Researcher: The target is pseudoazurin, with this sequence: MLAKLFTAGALALTLSTNAFAAEHEVKLLTADAAGQTMIMEPGYLKIAKGDTIKFTPADPTHNVESMVIPEGAEAFNGPMGQPFSVTFNNEGVYLYKCTPHFVMGMLGVIQVDNAVNIDDVKQQWTTIEPGVMMNKERIAQYLEQAQ

The starting minibinder is: SVEDALDPDGTVEENLAIALHIRERAKDLIDQAKQVMADMAERIRQNRENPGENAEEQIALHKLEYKLAQQAYAKAKRLLKEVRPLIKRLRALL

This is the structural model for those sequences.
């Protein structure tokens, strides 16, 4: 009977395993175990539309602030030193920074589904990059991963 | 180098505008690095005066941030030192 669709409703219950957006974590580190400094871990992260990233500062001096975002996406600017979550509903590539540590190369790259705006992000990176005094090569590497 | 930021196909006026922008960015980066150093010095002082659970670890991280800010400051100061004579040369070509 249709009232027993819940017992055969592996469709409804198994859809629940795939219908919920995933949560990811990015750690904000002054130094990682390998001795890299002012680093997002991971620095490049690909997620699906509707997913959430929790940004977790390892100490009180880090936050996240969007710099380059897909058209129509909402900018974000998280509080210093507090876990901060963002749900990404717009497809494309996001370049973001730790606000006080931009000059030291504390930037990351998020890709939501397809990298539809990657040419725009790379173009804007050419104007942003001269302000990054340290660690700029790894940011270029993150952008190369966004395809 | 600062000359790598210029457009080799650009006019003198276009390249002067680029160099002037680099100069202003270098000043801003100097100020940002100095602000980080000041903030880290204050956080170190506060952790010494009012130690929490992780004070030694926090002091070590703040000292590292201070040192990194010093390095960024030195690089931004070097950038400013290099771009000023470039501006002078470009203005002489006008």

Modeller: All structures and binding effects here are predictions, and none of these binders has been made or tested.

Researcher: In the first mutant, R43D replaces an arginine on binder helix 1 that rests against the target's P60 and T61. What happens?

Modeller: Predicted affinity decreases sharply. The aspartate only grazes T61 and loses P60, probably because it cannot lie along that loop as the long arginine does.

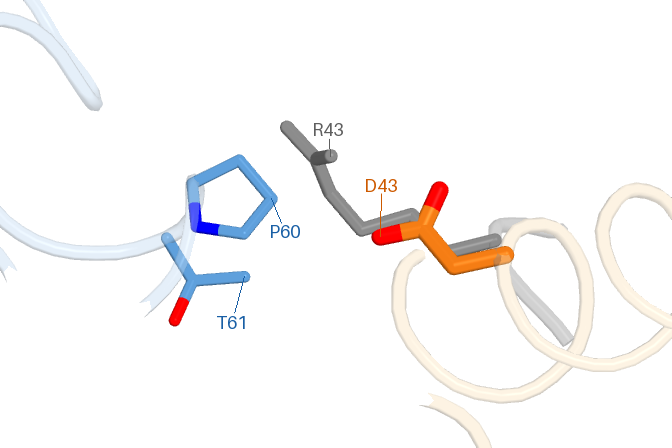
R43D beside target P60 and T61, with the old side chain in gray, the new one in orange and target residues in blue. Throughout, dashed lines are the polar contacts of just the one model drawn; the text follows the consensus of the predictions, so the two can differ.

Researcher: What if the same arginine becomes serine, R43S?

Modeller: That is expected to hurt, though less severely. Serine makes no lasting contact with the target. Since it is neutral, lost packing seems costly even without an added negative charge.

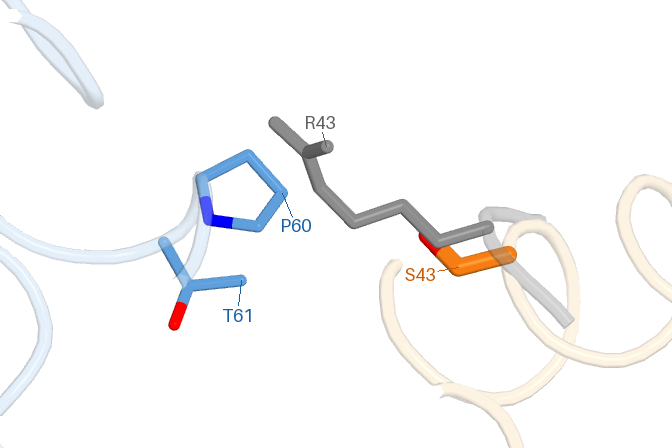
R43S with target P60 and T61.

Researcher: On binder helix 2, E65 touches target M38, T61 and H101, hydrogen bonding to the latter two. How does E65D fare?

Modeller: Predicted binding is greatly improved, making this the best design so far. D65 gives up T61 but keeps M38 and H101, including the H101 hydrogen bond. A side chain one carbon shorter may seat the same carboxylate more comfortably beside the histidine.

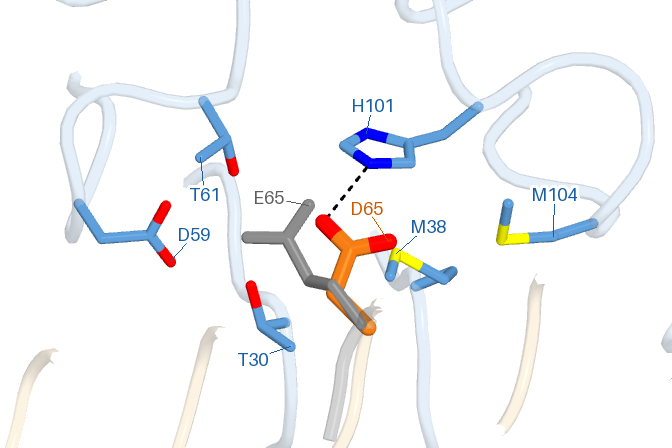
E65D among target residues including M38, T61 and H101.

Researcher: With D65 carried forward, R25 on binder helix 1 hydrogen bonds to the backbone of target T127. What does R25A do?

Modeller: It leaves predicted binding essentially unchanged and is not kept. Alanine has no consistent target contact, which suggests that the hydrogen bond contributes little.

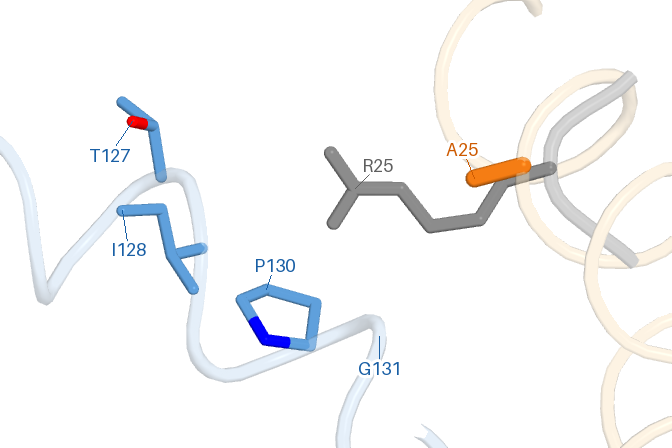
R25A near target T127, I128, P130 and G131.

Researcher: Further along that helix, V36 sits against target P100 and M104. What about V36K?

Modeller: Predicted affinity decreases steeply. This mutant cannot be placed reliably on the target, so its contacts are unknown. A long, charged lysine probably suits that nonpolar patch poorly compared with a compact valine.

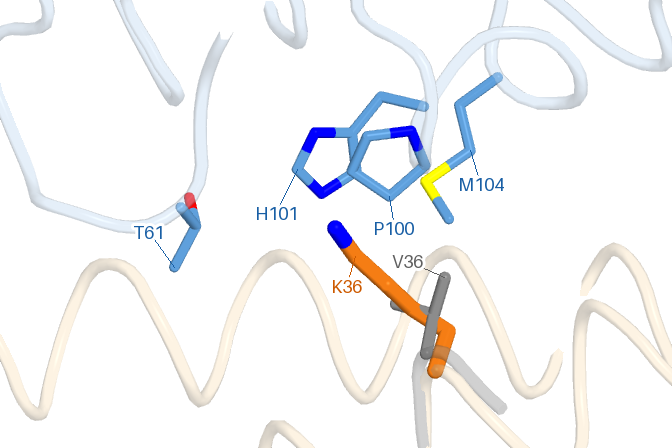
V36K laid onto the earlier design's pose, with target T61, P100, H101 and M104.

Researcher: D65L replaces the binder aspartate that touches target M38 and hydrogen bonds to H101. What is the effect?

Modeller: It is expected to hurt badly, so D65 stays. No trustworthy bound arrangement emerges. Leucine branches much as aspartate does, but its side chain cannot hydrogen bond, so this site seems to need polarity as well as short length.

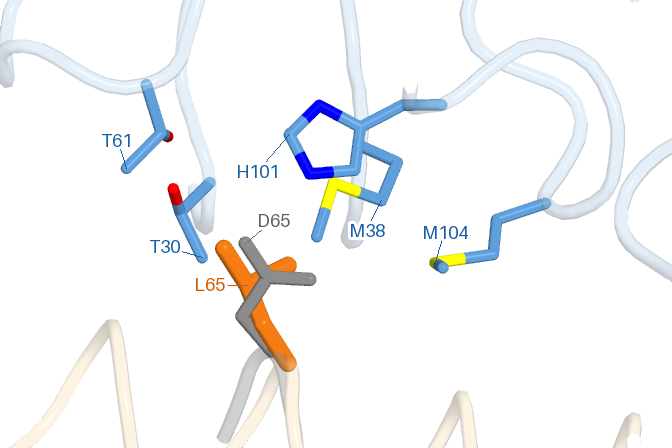
D65L laid onto the earlier design's pose, with target residues including M38 and H101.

Researcher: Back at binder R25, with its bond to the target's T127 backbone, how does R25I compare?

Modeller: Predicted affinity is about level with the best design so far, which keeps its arginine. Isoleucine leans on target P130 instead, perhaps trading one modest interaction for another.

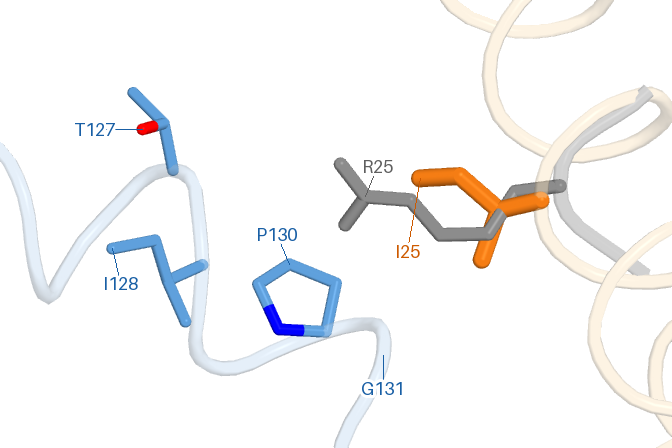
R25I near target T127, I128, P130 and G131.

Researcher: R43E puts glutamate where the binder's arginine meets target P60 and T61. What follows?

Modeller: Predicted binding is reduced, and R43 stays. Glutamate holds no stable contact with the target. All three replacements lose packing on this loop, a likely common cause, although they do not separate arginine's reach from its charge.

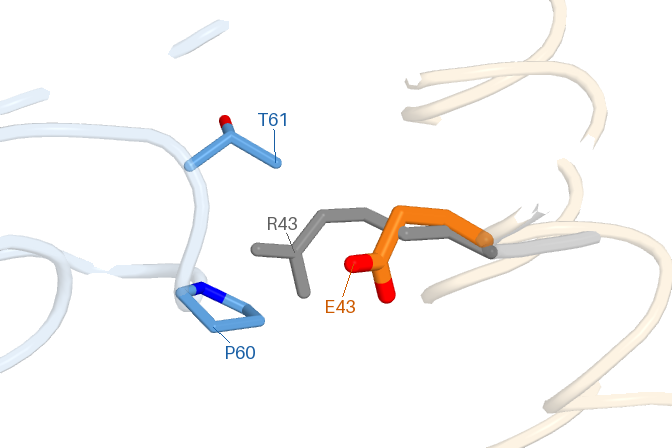
R43E with target P60 and T61.

Researcher: L61, on binder helix 2, lies against target T30 and D59. What comes of L61H?

Modeller: There is no real change in predicted affinity, so leucine remains. Histidine keeps both contacts and hydrogen bonds to D59, as binder Q58 now does too. The new bonds may only repay the cost of taking polar groups out of water.

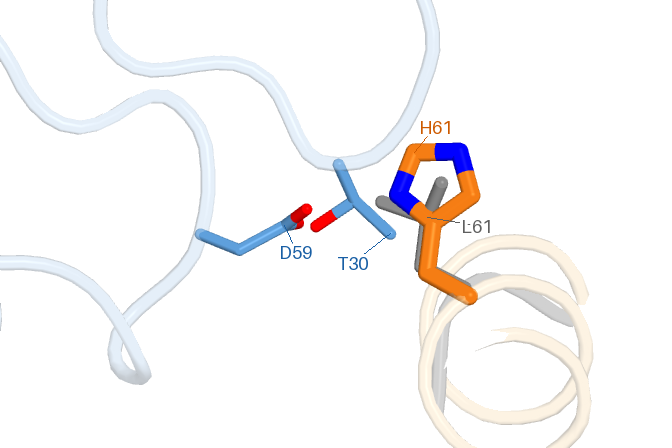
L61H beside target T30 and D59.

Researcher: R25P puts proline in place of the binder arginine that hydrogen bonds to the target's T127 backbone. How does that mutant do?

Modeller: Predicted binding stays about the same, and the arginine is kept. Proline only brushes target G131. It often disturbs a helix, and the contacts do not explain why it is tolerated here, but all three replacements suggest that little rests on this side chain.

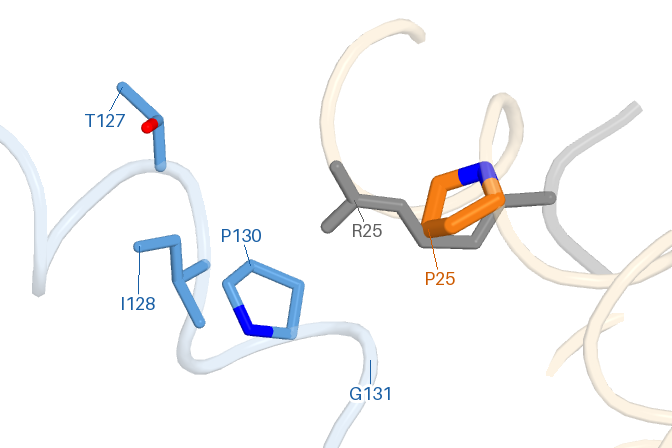
R25P near target T127, I128, P130 and G131.

Researcher: L29, on binder helix 1, touches target V103 and G131. What is the effect of L29A?

Modeller: Predicted affinity increases markedly, and this mutant, carrying both E65D and L29A, becomes the best design so far. A29 contacts target M133 instead. Elsewhere, binder H21 now meets target T127 and hydrogen bonds to its backbone, while binder Q32 settles against V103. Removing leucine's bulk plausibly lets the helix sit better and brings these other residues into play.

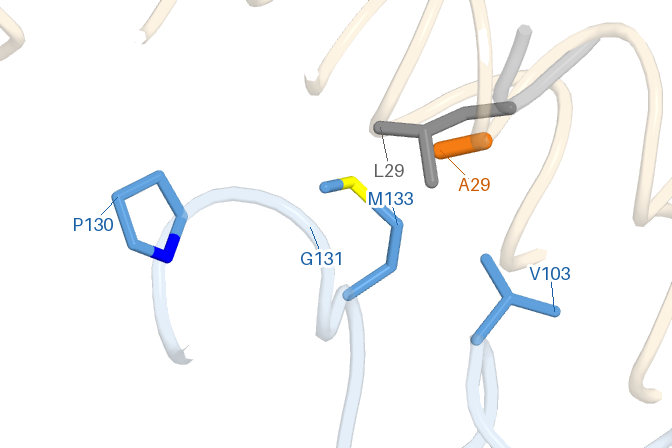
L29A among target V103, P130, G131 and M133.

Researcher: In that design, K75 on binder helix 2 touches target M133. Does K75D change anything?

Modeller: Predicted binding is much the same, and lysine is retained. Aspartate also touches M133, so the sign of the charge appears to matter little here.

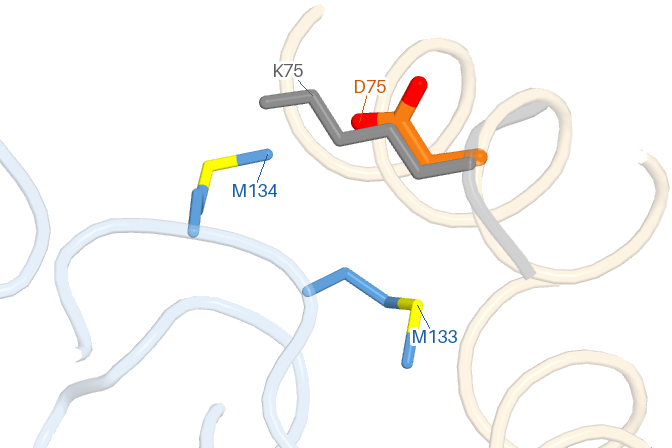
K75D beside target M133 and M134.

Researcher: On the same helix, L64 rests on target T30. How does L64N do?

Modeller: It is expected neither to help nor to hurt, and is not carried forward. Asparagine merely brushes target T30 and A31, suggesting that little depends on the leucine's packing.

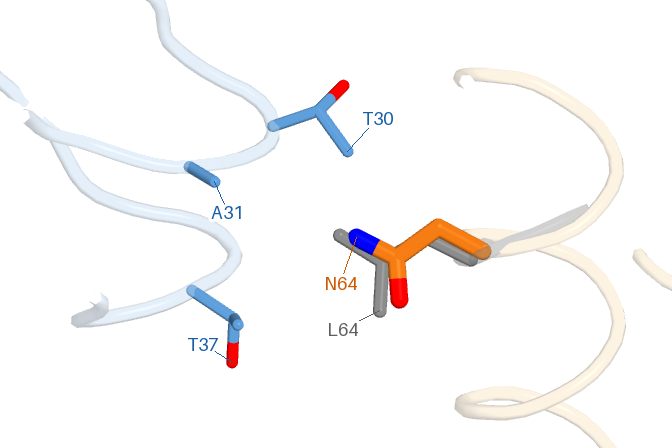
L64N near target T30, A31 and T37.

Researcher: A17, on binder helix 1, has no persistent contact with the target. What about A17E?

Modeller: Predicted affinity holds steady, and alanine stays. Glutamate finds no lasting partner either, presumably because the position is too far from the target.

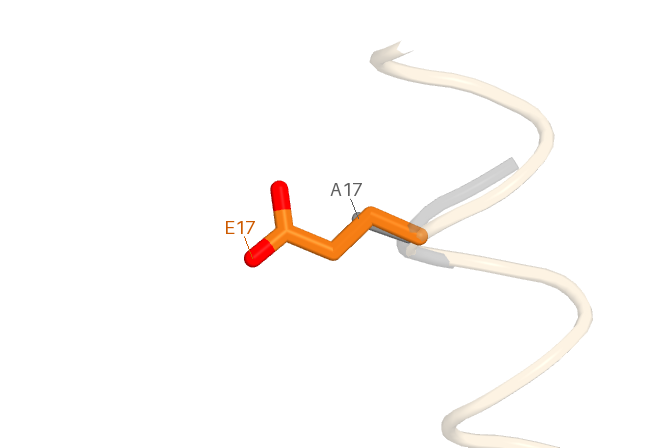
A17E, with no target residue near enough to be drawn.

Researcher: Returning to binder L64 and its contact with target T30, what does L64I give?

Modeller: Predicted binding is effectively unchanged, so leucine is kept. Isoleucine preserves the T30 contact. Together with the asparagine mutant, this points to a tolerant position.

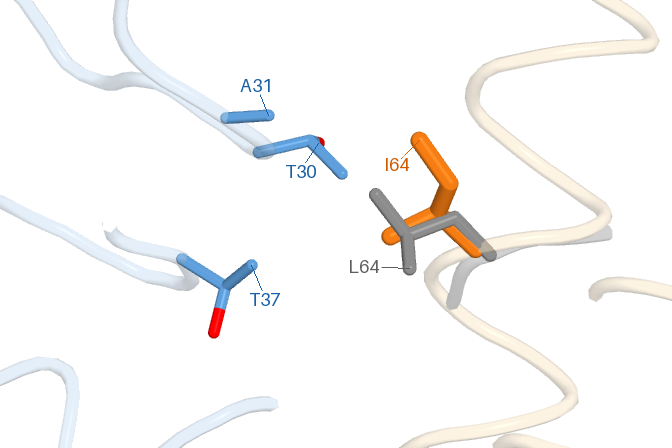
L64I near target T30, A31 and T37.

Researcher: H62, on binder helix 2, makes only glancing contact with target T61. What happens with H62L?

Modeller: Predicted affinity hardly moves, and the edit is not adopted. Leucine likewise just skims T61, while binder R43 loses its contact with target P60. The contacts do not explain why that loss is tolerated, though R43's packing on T61 may be enough.

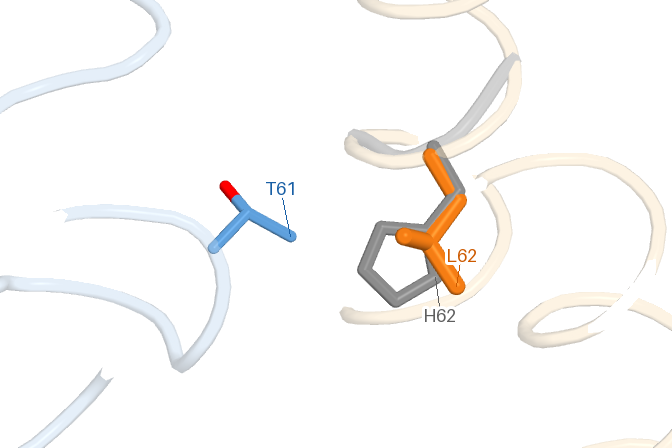
H62L beside target T61.

Researcher: Which design is best overall?

Modeller: The one carrying E65D and L29A. Its predicted binding is greatly improved over the start, and its interface is modelled with confidence. Its sequence is: SVEDALDPDGTVEENLAIALHIRERAKDAIDQAKQVMADMAERIRQNRENPGENAEEQIALHKLDYKLAQQAYAKAKRLLKEVRPLIKRLRALL

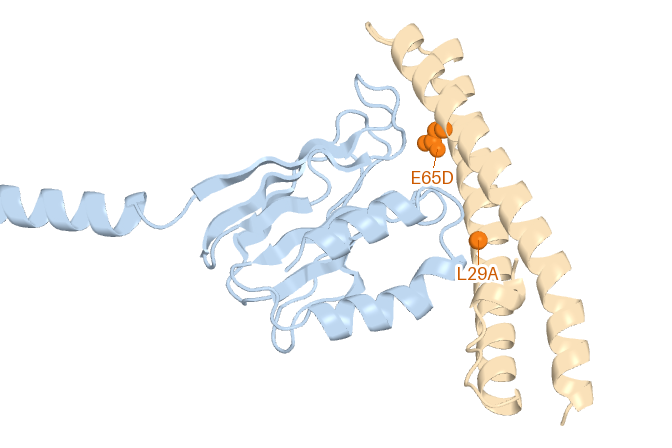
The whole final complex, with the target in pale blue, the binder in pale orange and the side chains changed by L29A and E65D as orange spheres.

Researcher: What does this target want from a binder?

Modeller: The predictions favor two helices covering the target's methionine-rich loops, with four binder positions mattering most among those varied. Position 65 is best served by a short carboxylate that touches target M38 and hydrogen bonds to H101. Position 36 suits a compact nonpolar residue against target P100 and M104. Position 43 prefers arginine, reaching the loop at target P60 and T61. Position 29 does better small, with alanine beside target M133 apparently leaving room for binder H21 and Q32 to engage.

The predictions disfavor leucine or the longer glutamate at 65, lysine at 36, serine or an acid at 43, and leucine's bulk at 29. Binder positions 17, 25, 61, 62, 64 and 75 accept the edits tried without gaining from them, even where hydrogen bonds are added. Binder M40, L68 and A72 also line the modelled interface, but no mutant probes what they need.